Mutations in a nanobody designed against an HPF/RaiA family protein

The starting design is a 118-residue nanobody that sits against a helical face of an HPF/RaiA family ribosome-associated protein from Paraburkholderia. All structures and binding effects described here come from computation, not measurement.

Target sequence: MDIIYLGFSGSDSLEAEAAAQLIRLERYAAKVFGCKLAIGLTRTDRGDIRYDVSLDVLMAEDSATLIGHGQNESIELAIGSAFDAAERALQIEVFKARGRLR

Starting nanobody: QVQLVESGGGLVQAGGSLRLSCVVSGSIPDNYALGWYRQAPGKQRELVAAILSGDATEYVDSVKGRFTISKDNAKKTVYLQMNSLKPEDTADYFCNLEDLFDPDDEVWGQGTQVTVSS

Structure prediction before any mutation:
Amino acid sequence: MDIIYLGFSGSDSLEAEAAAQLIRLERYAAKVFGCKLAIGLTRTDRGDIRYDVSLDVLMAEDSATLIGHGQNESIELAIGSAFDAAERALQIEVFKARGRLR
Amino acid sequence: QVQLVESGGGLVQAGGSLRLSCVVSGSIPDNYALGWYRQAPGKQRELVAAILSGDATEYVDSVKGRFTISKDNAKKTVYLQMNSLKPEDTADYFCNLEDLFDPDDEVWGQGTQVTVSS
């Protein structure tokens, strides 16, 4: 997994958090070619710090990219939200592969 | 072990509404799809709507904007709100629980009949 930091320096603890979240995607490994994580820091209207996280999931079979986004003052919550959104998209792709007739 | 019980079917005039319920008893897998399927006489059973463990939903095109799937985790119940019903919606409606990572490990309910008169 590639991690990109925008507007600040990363840390070993951030890389460990991302790796922990990546474990939840292991069940989808047959469908996933790779992941890229972008973590940006921005300042709100009131001067507070906000993190914007984008997780790009590169799909193995059709070269499509599924994107999870998260935004929060807590970087852990922003990362978790991006992985939540990406996993929701992955679950739909698993379900659709089953077809509609039973 | 796991059982699904549907209710809420019946006879309704075209343009009317019904709400189907499916109560799940037993254990639910961590990664699941709960779905409503329907089967008209002489046809294969087809997906109507599904709600996944991550709350994503999927609908067949013919029901989009008319049907809404939802769930109540505390009651272990999935609902199908059916509005603007048409005669072509007439079918037996079945609830299905599947494990997303073991699709052969699925459970069906007994079905509930929906009949839409013109």

Residues are numbered sequentially along each chain, without an antibody numbering scheme. The binder's CDR2 lies against target Gln91, Ile92 and Phe95, while CDR3 reaches Arg27, Tyr28 and Arg98. The framework meets the target's tail, Arg100 to Arg102. Every mutation is in the binder, and each variant is built on and compared with the best design so far.

The first variant has histidine in place of Ser53, which hydrogen-bonds to target Gln91, and tryptophan in place of Phe101, which rests on target Arg27 and Tyr28. The pair is predicted to be neutral and is not kept. Histidine retains the bond and reaches target Arg88, but tryptophan leaves Tyr28 for Glu87, so gains and losses may cancel.

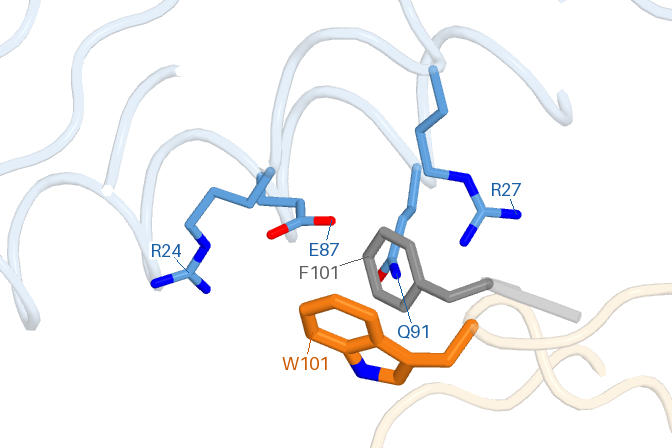
Tryptophan in place of Phe101 near target Arg24, Arg27, Glu87 and Gln91, with the old binder laid onto the new pose (old side chain gray, new orange, target residues blue). Only one of the repeated predictions is pictured each time, with dashes for its possible hydrogen bonds; the description keeps to bonds found in a majority of the models.

Alanine in place of Pro103 alters a CDR3 residue that leans on target Arg98. Predicted binding is essentially unchanged, and proline stays. Alanine makes the same contact, suggesting that the ring is dispensable.

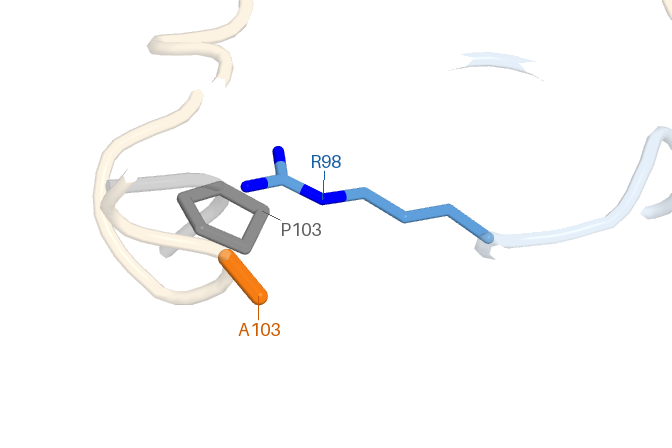
Alanine in place of Pro103, beside target Arg98.

Another variant puts threonine in place of Glu98, which forms salt bridges with target Arg98 and Arg102, and methionine in place of Phe101, the neighbor of target Arg27 and Tyr28. It is predicted to impair binding severely and is discarded. No reliable binding arrangement emerges. Losing the negative charge is a plausible cause, although methionine may contribute.

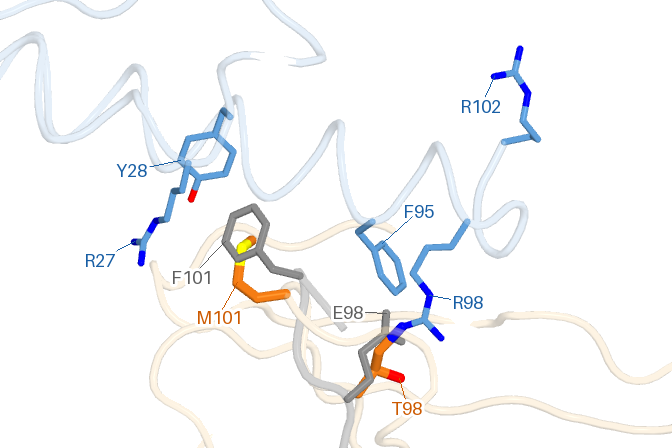
Threonine in place of Glu98 and methionine in place of Phe101, with target Arg27, Tyr28, Phe95, Arg98 and Arg102.

Valine in place of Thr57 and arginine in place of Tyr59 change residues that only graze target Ile92 and Arg100, respectively. The predicted effect is neutral, and neither is adopted. Both new side chains remain peripheral, which probably explains the tolerance.

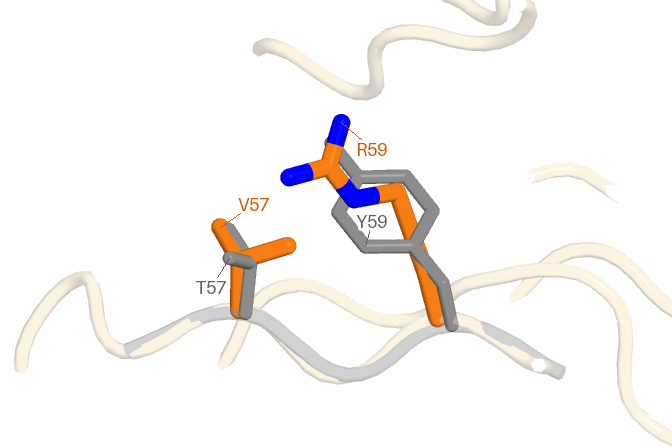
Valine in place of Thr57 and arginine in place of Tyr59, with no target residue close enough to draw.

In CDR1, aspartate in place of Asn31 replaces a hydrogen-bond partner of target Gln91. This is predicted to leave binding about the same, so asparagine remains. Aspartate forms a salt bridge with target Arg27, but repulsion from nearby Glu87 and lost framework contacts with the tail may offset it.

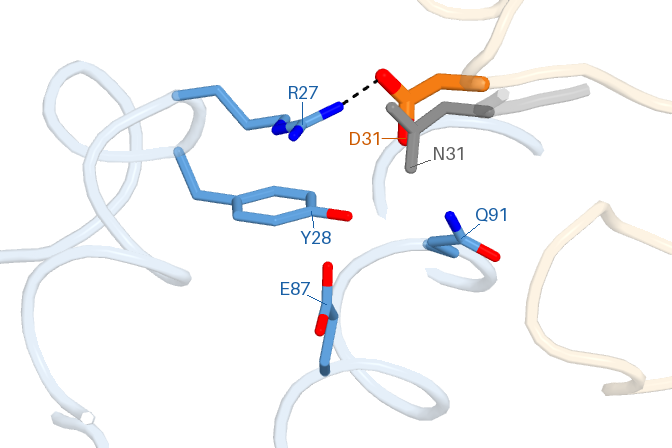
Aspartate in place of Asn31, with target Arg27, Tyr28, Glu87 and Gln91.

Aspartate in place of Ser53, which bonds to target Gln91, is combined with valine in place of Glu98, the partner of target Arg98 and Arg102. The combination is predicted to be strongly deleterious and is dropped. The complex cannot be modelled with confidence. A similar result with threonine at position 98 implicates the lost glutamate, though neither variant isolates it.

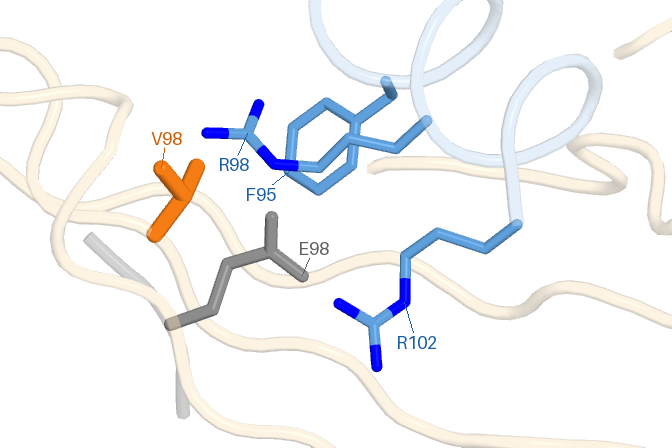
Valine in place of Glu98, with target Phe95, Arg98 and Arg102.

Serine in place of Pro103 again changes the residue against target Arg98. The mutation is predicted to be neutral and is not retained. Serine preserves the contact, as alanine does, so this position appears to accept small side chains of either polarity.

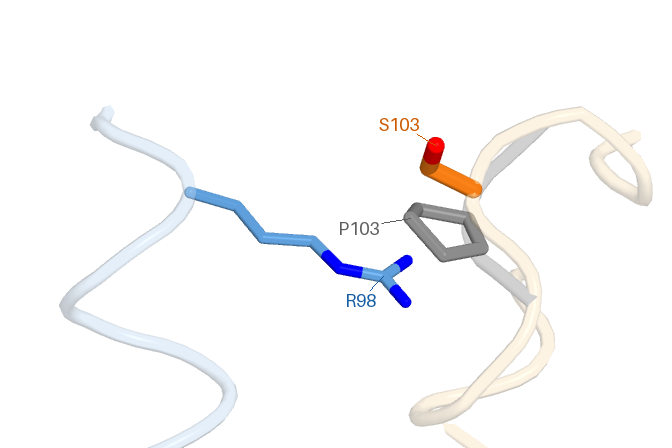
Serine in place of Pro103, beside target Arg98.

The next variant carries asparagine in place of Asp99, which has no persistent target contact, and leucine in place of Phe101, which lies against target Arg27 and Tyr28. It is predicted to improve binding and becomes the best design so far. Asn99 gains a backbone hydrogen bond to target Arg98, while leucine keeps phenylalanine's partners. CDR3 may settle more favorably, but the individual contributions are unresolved.

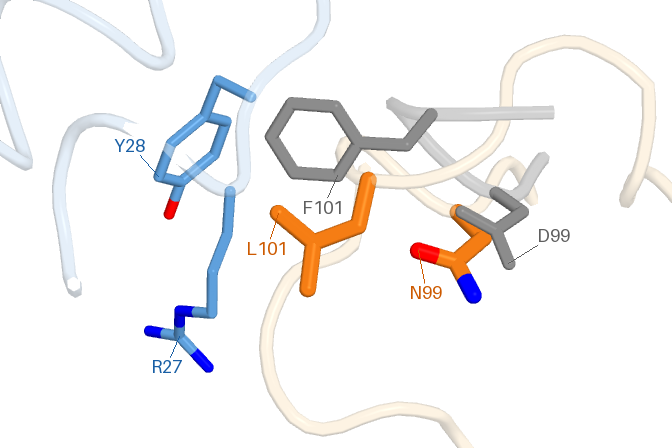
Leucine in place of Phe101 and asparagine in place of Asp99, with target Arg27 and Tyr28.

Prolines in place of Ser53 and Gly54 alter CDR2 where it now only brushes target Gln91 and, through Gly54, Arg88. A large loss of binding is predicted, and both are rejected. The binder has no dependable placement, possibly because prolines restrict the turn and remove backbone hydrogen-bond donors.

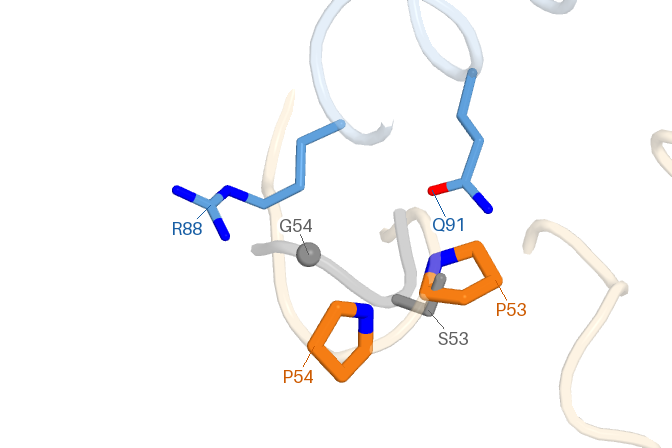
Prolines in place of Ser53 and Gly54, with target Arg88 and Gln91.

Isoleucine in place of Leu52, which nestles against target Gln91, Ile92 and Phe95, accompanies glutamine in place of Asp102, which skims target Arg98. Together they are predicted to impair binding and are set aside. Both residues keep their partners, so the contacts do not explain the decline.

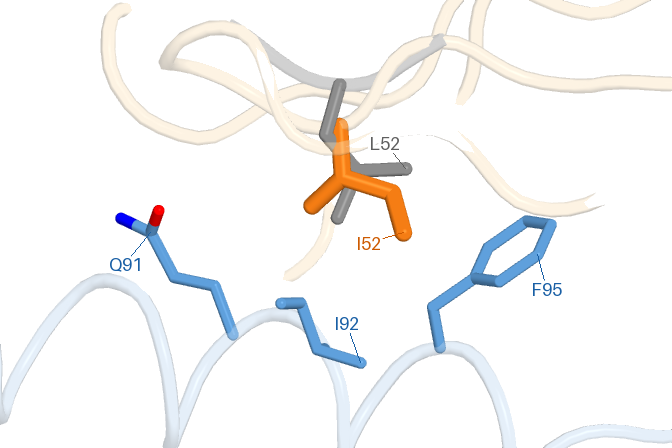
Isoleucine in place of Leu52, with target Gln91, Ile92 and Phe95.

Lysine in place of Leu52 changes the same contact with target Gln91, Ile92 and Phe95, this time alone. It is predicted to be highly deleterious, and leucine stays. No credible complex is obtained, probably because burying a charge against this largely hydrophobic patch is costly.

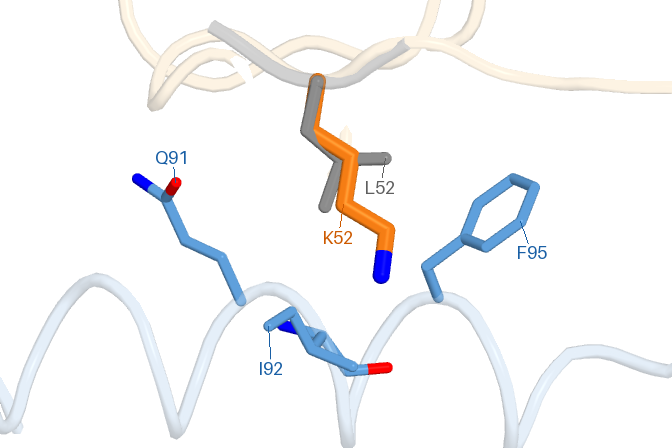
Lysine in place of Leu52, laid onto the earlier design's pose, with target Gln91, Ile92 and Phe95.

Arginine in place of Asn31 replaces a residue now hydrogen-bonded to target Tyr28 and Gln91. The mutation is predicted to be beneficial and joins the best design so far. Arginine lies against Tyr28 and forms a salt bridge with target Glu87, while binder Asp30 pairs with target Arg27. These gains apparently outweigh repulsion from target Arg24 and Arg27.

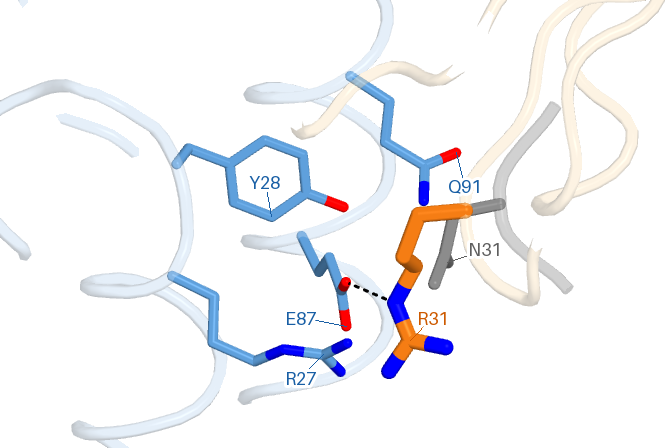
Arginine in place of Asn31, with target Arg27, Tyr28, Glu87 and Gln91.

Leucine in place of Gly54, whose backbone bonds to target Gln91, is paired with glycine in place of Ala56, which touches target Ile92. Predicted binding improves, and both are carried forward. Leucine rests on target Glu87, Arg88 and Gln91, with backbone hydrogen bonds to the latter two, while Gly56 makes little contact. The added surface is a likely benefit, although glycine may also help the loop adjust.

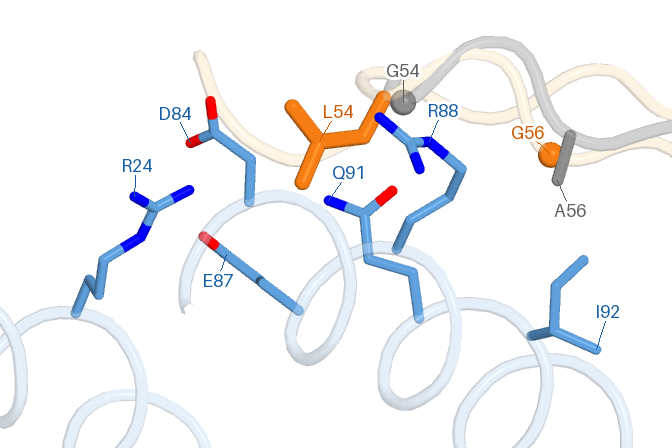
Leucine in place of Gly54 and glycine in place of Ala56, with target Glu87, Arg88, Gln91 and Ile92.

A further variant has glycine in place of Ala33, which touches target Phe95, and phenylalanine in place of Leu54, which covers target Glu87, Arg88 and Gln91. It is predicted to be deleterious and is not adopted. Glycine nearly loses Phe95, and phenylalanine trades Glu87 for Ile92 and forfeits the backbone bonds. Either change could be responsible.

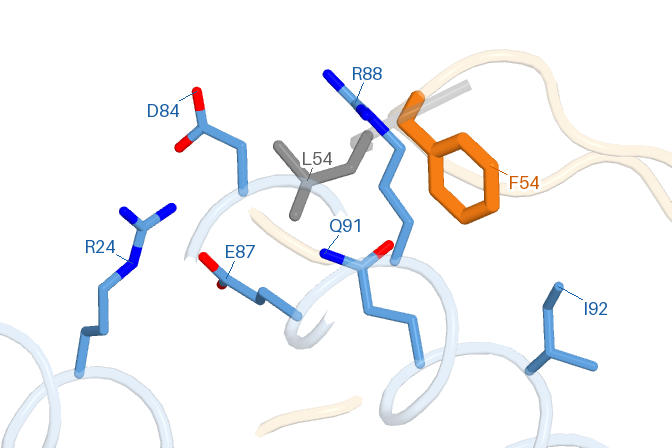
Phenylalanine in place of Leu54, with target Glu87, Arg88, Gln91 and Ile92.

Valine in place of Leu52 and glycine in place of Leu54 shorten side chains that together span target Glu87, Arg88, Gln91, Ile92 and Phe95. This is predicted to impair binding, so both leucines remain. Valine falls short of Phe95 and glycine makes no lasting contact, suggesting that the helix is less well covered.

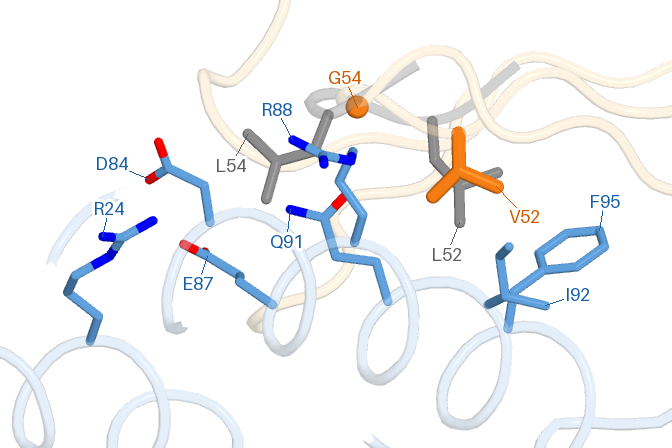
Valine in place of Leu52 and glycine in place of Leu54, with target Glu87, Arg88, Gln91, Ile92 and Phe95.

Methionine in place of Leu52, the neighbor of target Gln91, Ile92 and Phe95, comes with glutamine in place of Ser53, which bonds to Gln91. Little change in binding is predicted, and neither is kept. Both preserve these contacts. Methionine may substitute because, like leucine, it is hydrophobic and unbranched near the backbone.

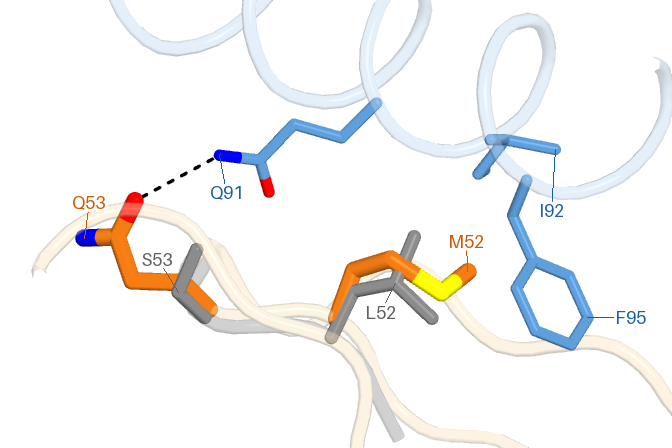
Methionine in place of Leu52 and glutamine in place of Ser53, with target Gln91, Ile92 and Phe95.

The best design overall differs from the start by Arg31, Leu54, Gly56, Asn99 and Leu101. It is predicted to bind far better than the starting design, with moderate confidence in the modelled interface.

Final nanobody: QVQLVESGGGLVQAGGSLRLSCVVSGSIPDRYALGWYRQAPGKQRELVAAILSLDGTEYVDSVKGRFTISKDNAKKTVYLQMNSLKPEDTADYFCNLENLLDPDDEVWGQGTQVTVSS

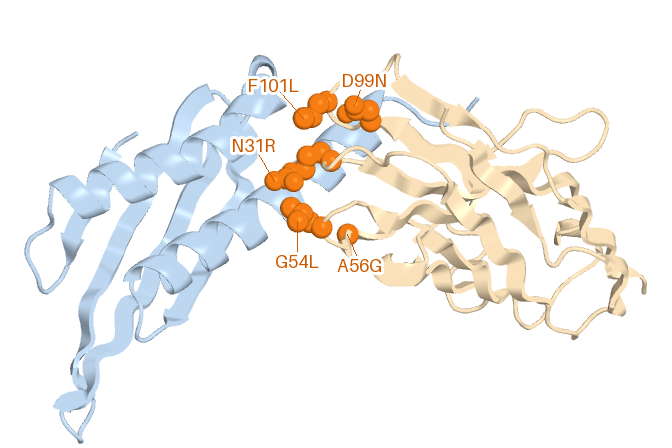
The whole final complex, with the target pale blue, the binder pale orange and side chains that differ from the start as orange spheres.

The predictions favor hydrophobic coverage of the helix bearing target Gln91, Ile92 and Phe95, flanked by complementary charges. Binder position 52 suits leucine or methionine, and leucine at 54, introduced alongside Gly56, extends coverage to target Glu87 and Arg88. Position 31 favors arginine opposite target Glu87, while glutamate at 98 faces the target's Arg98 and arginine-bearing tail. Leucine at binder position 101, introduced with Asn99, suits target Arg27 and Tyr28. Binder positions 57, 59 and 103 appear tolerant.

The predictions most clearly disfavor lysine at 52 and paired prolines at 53 and 54. On evidence from combined mutations only, they also argue against removing the charge at 98, using valine or isoleucine at 52, shrinking Ala33, or placing phenylalanine or glycine at 54.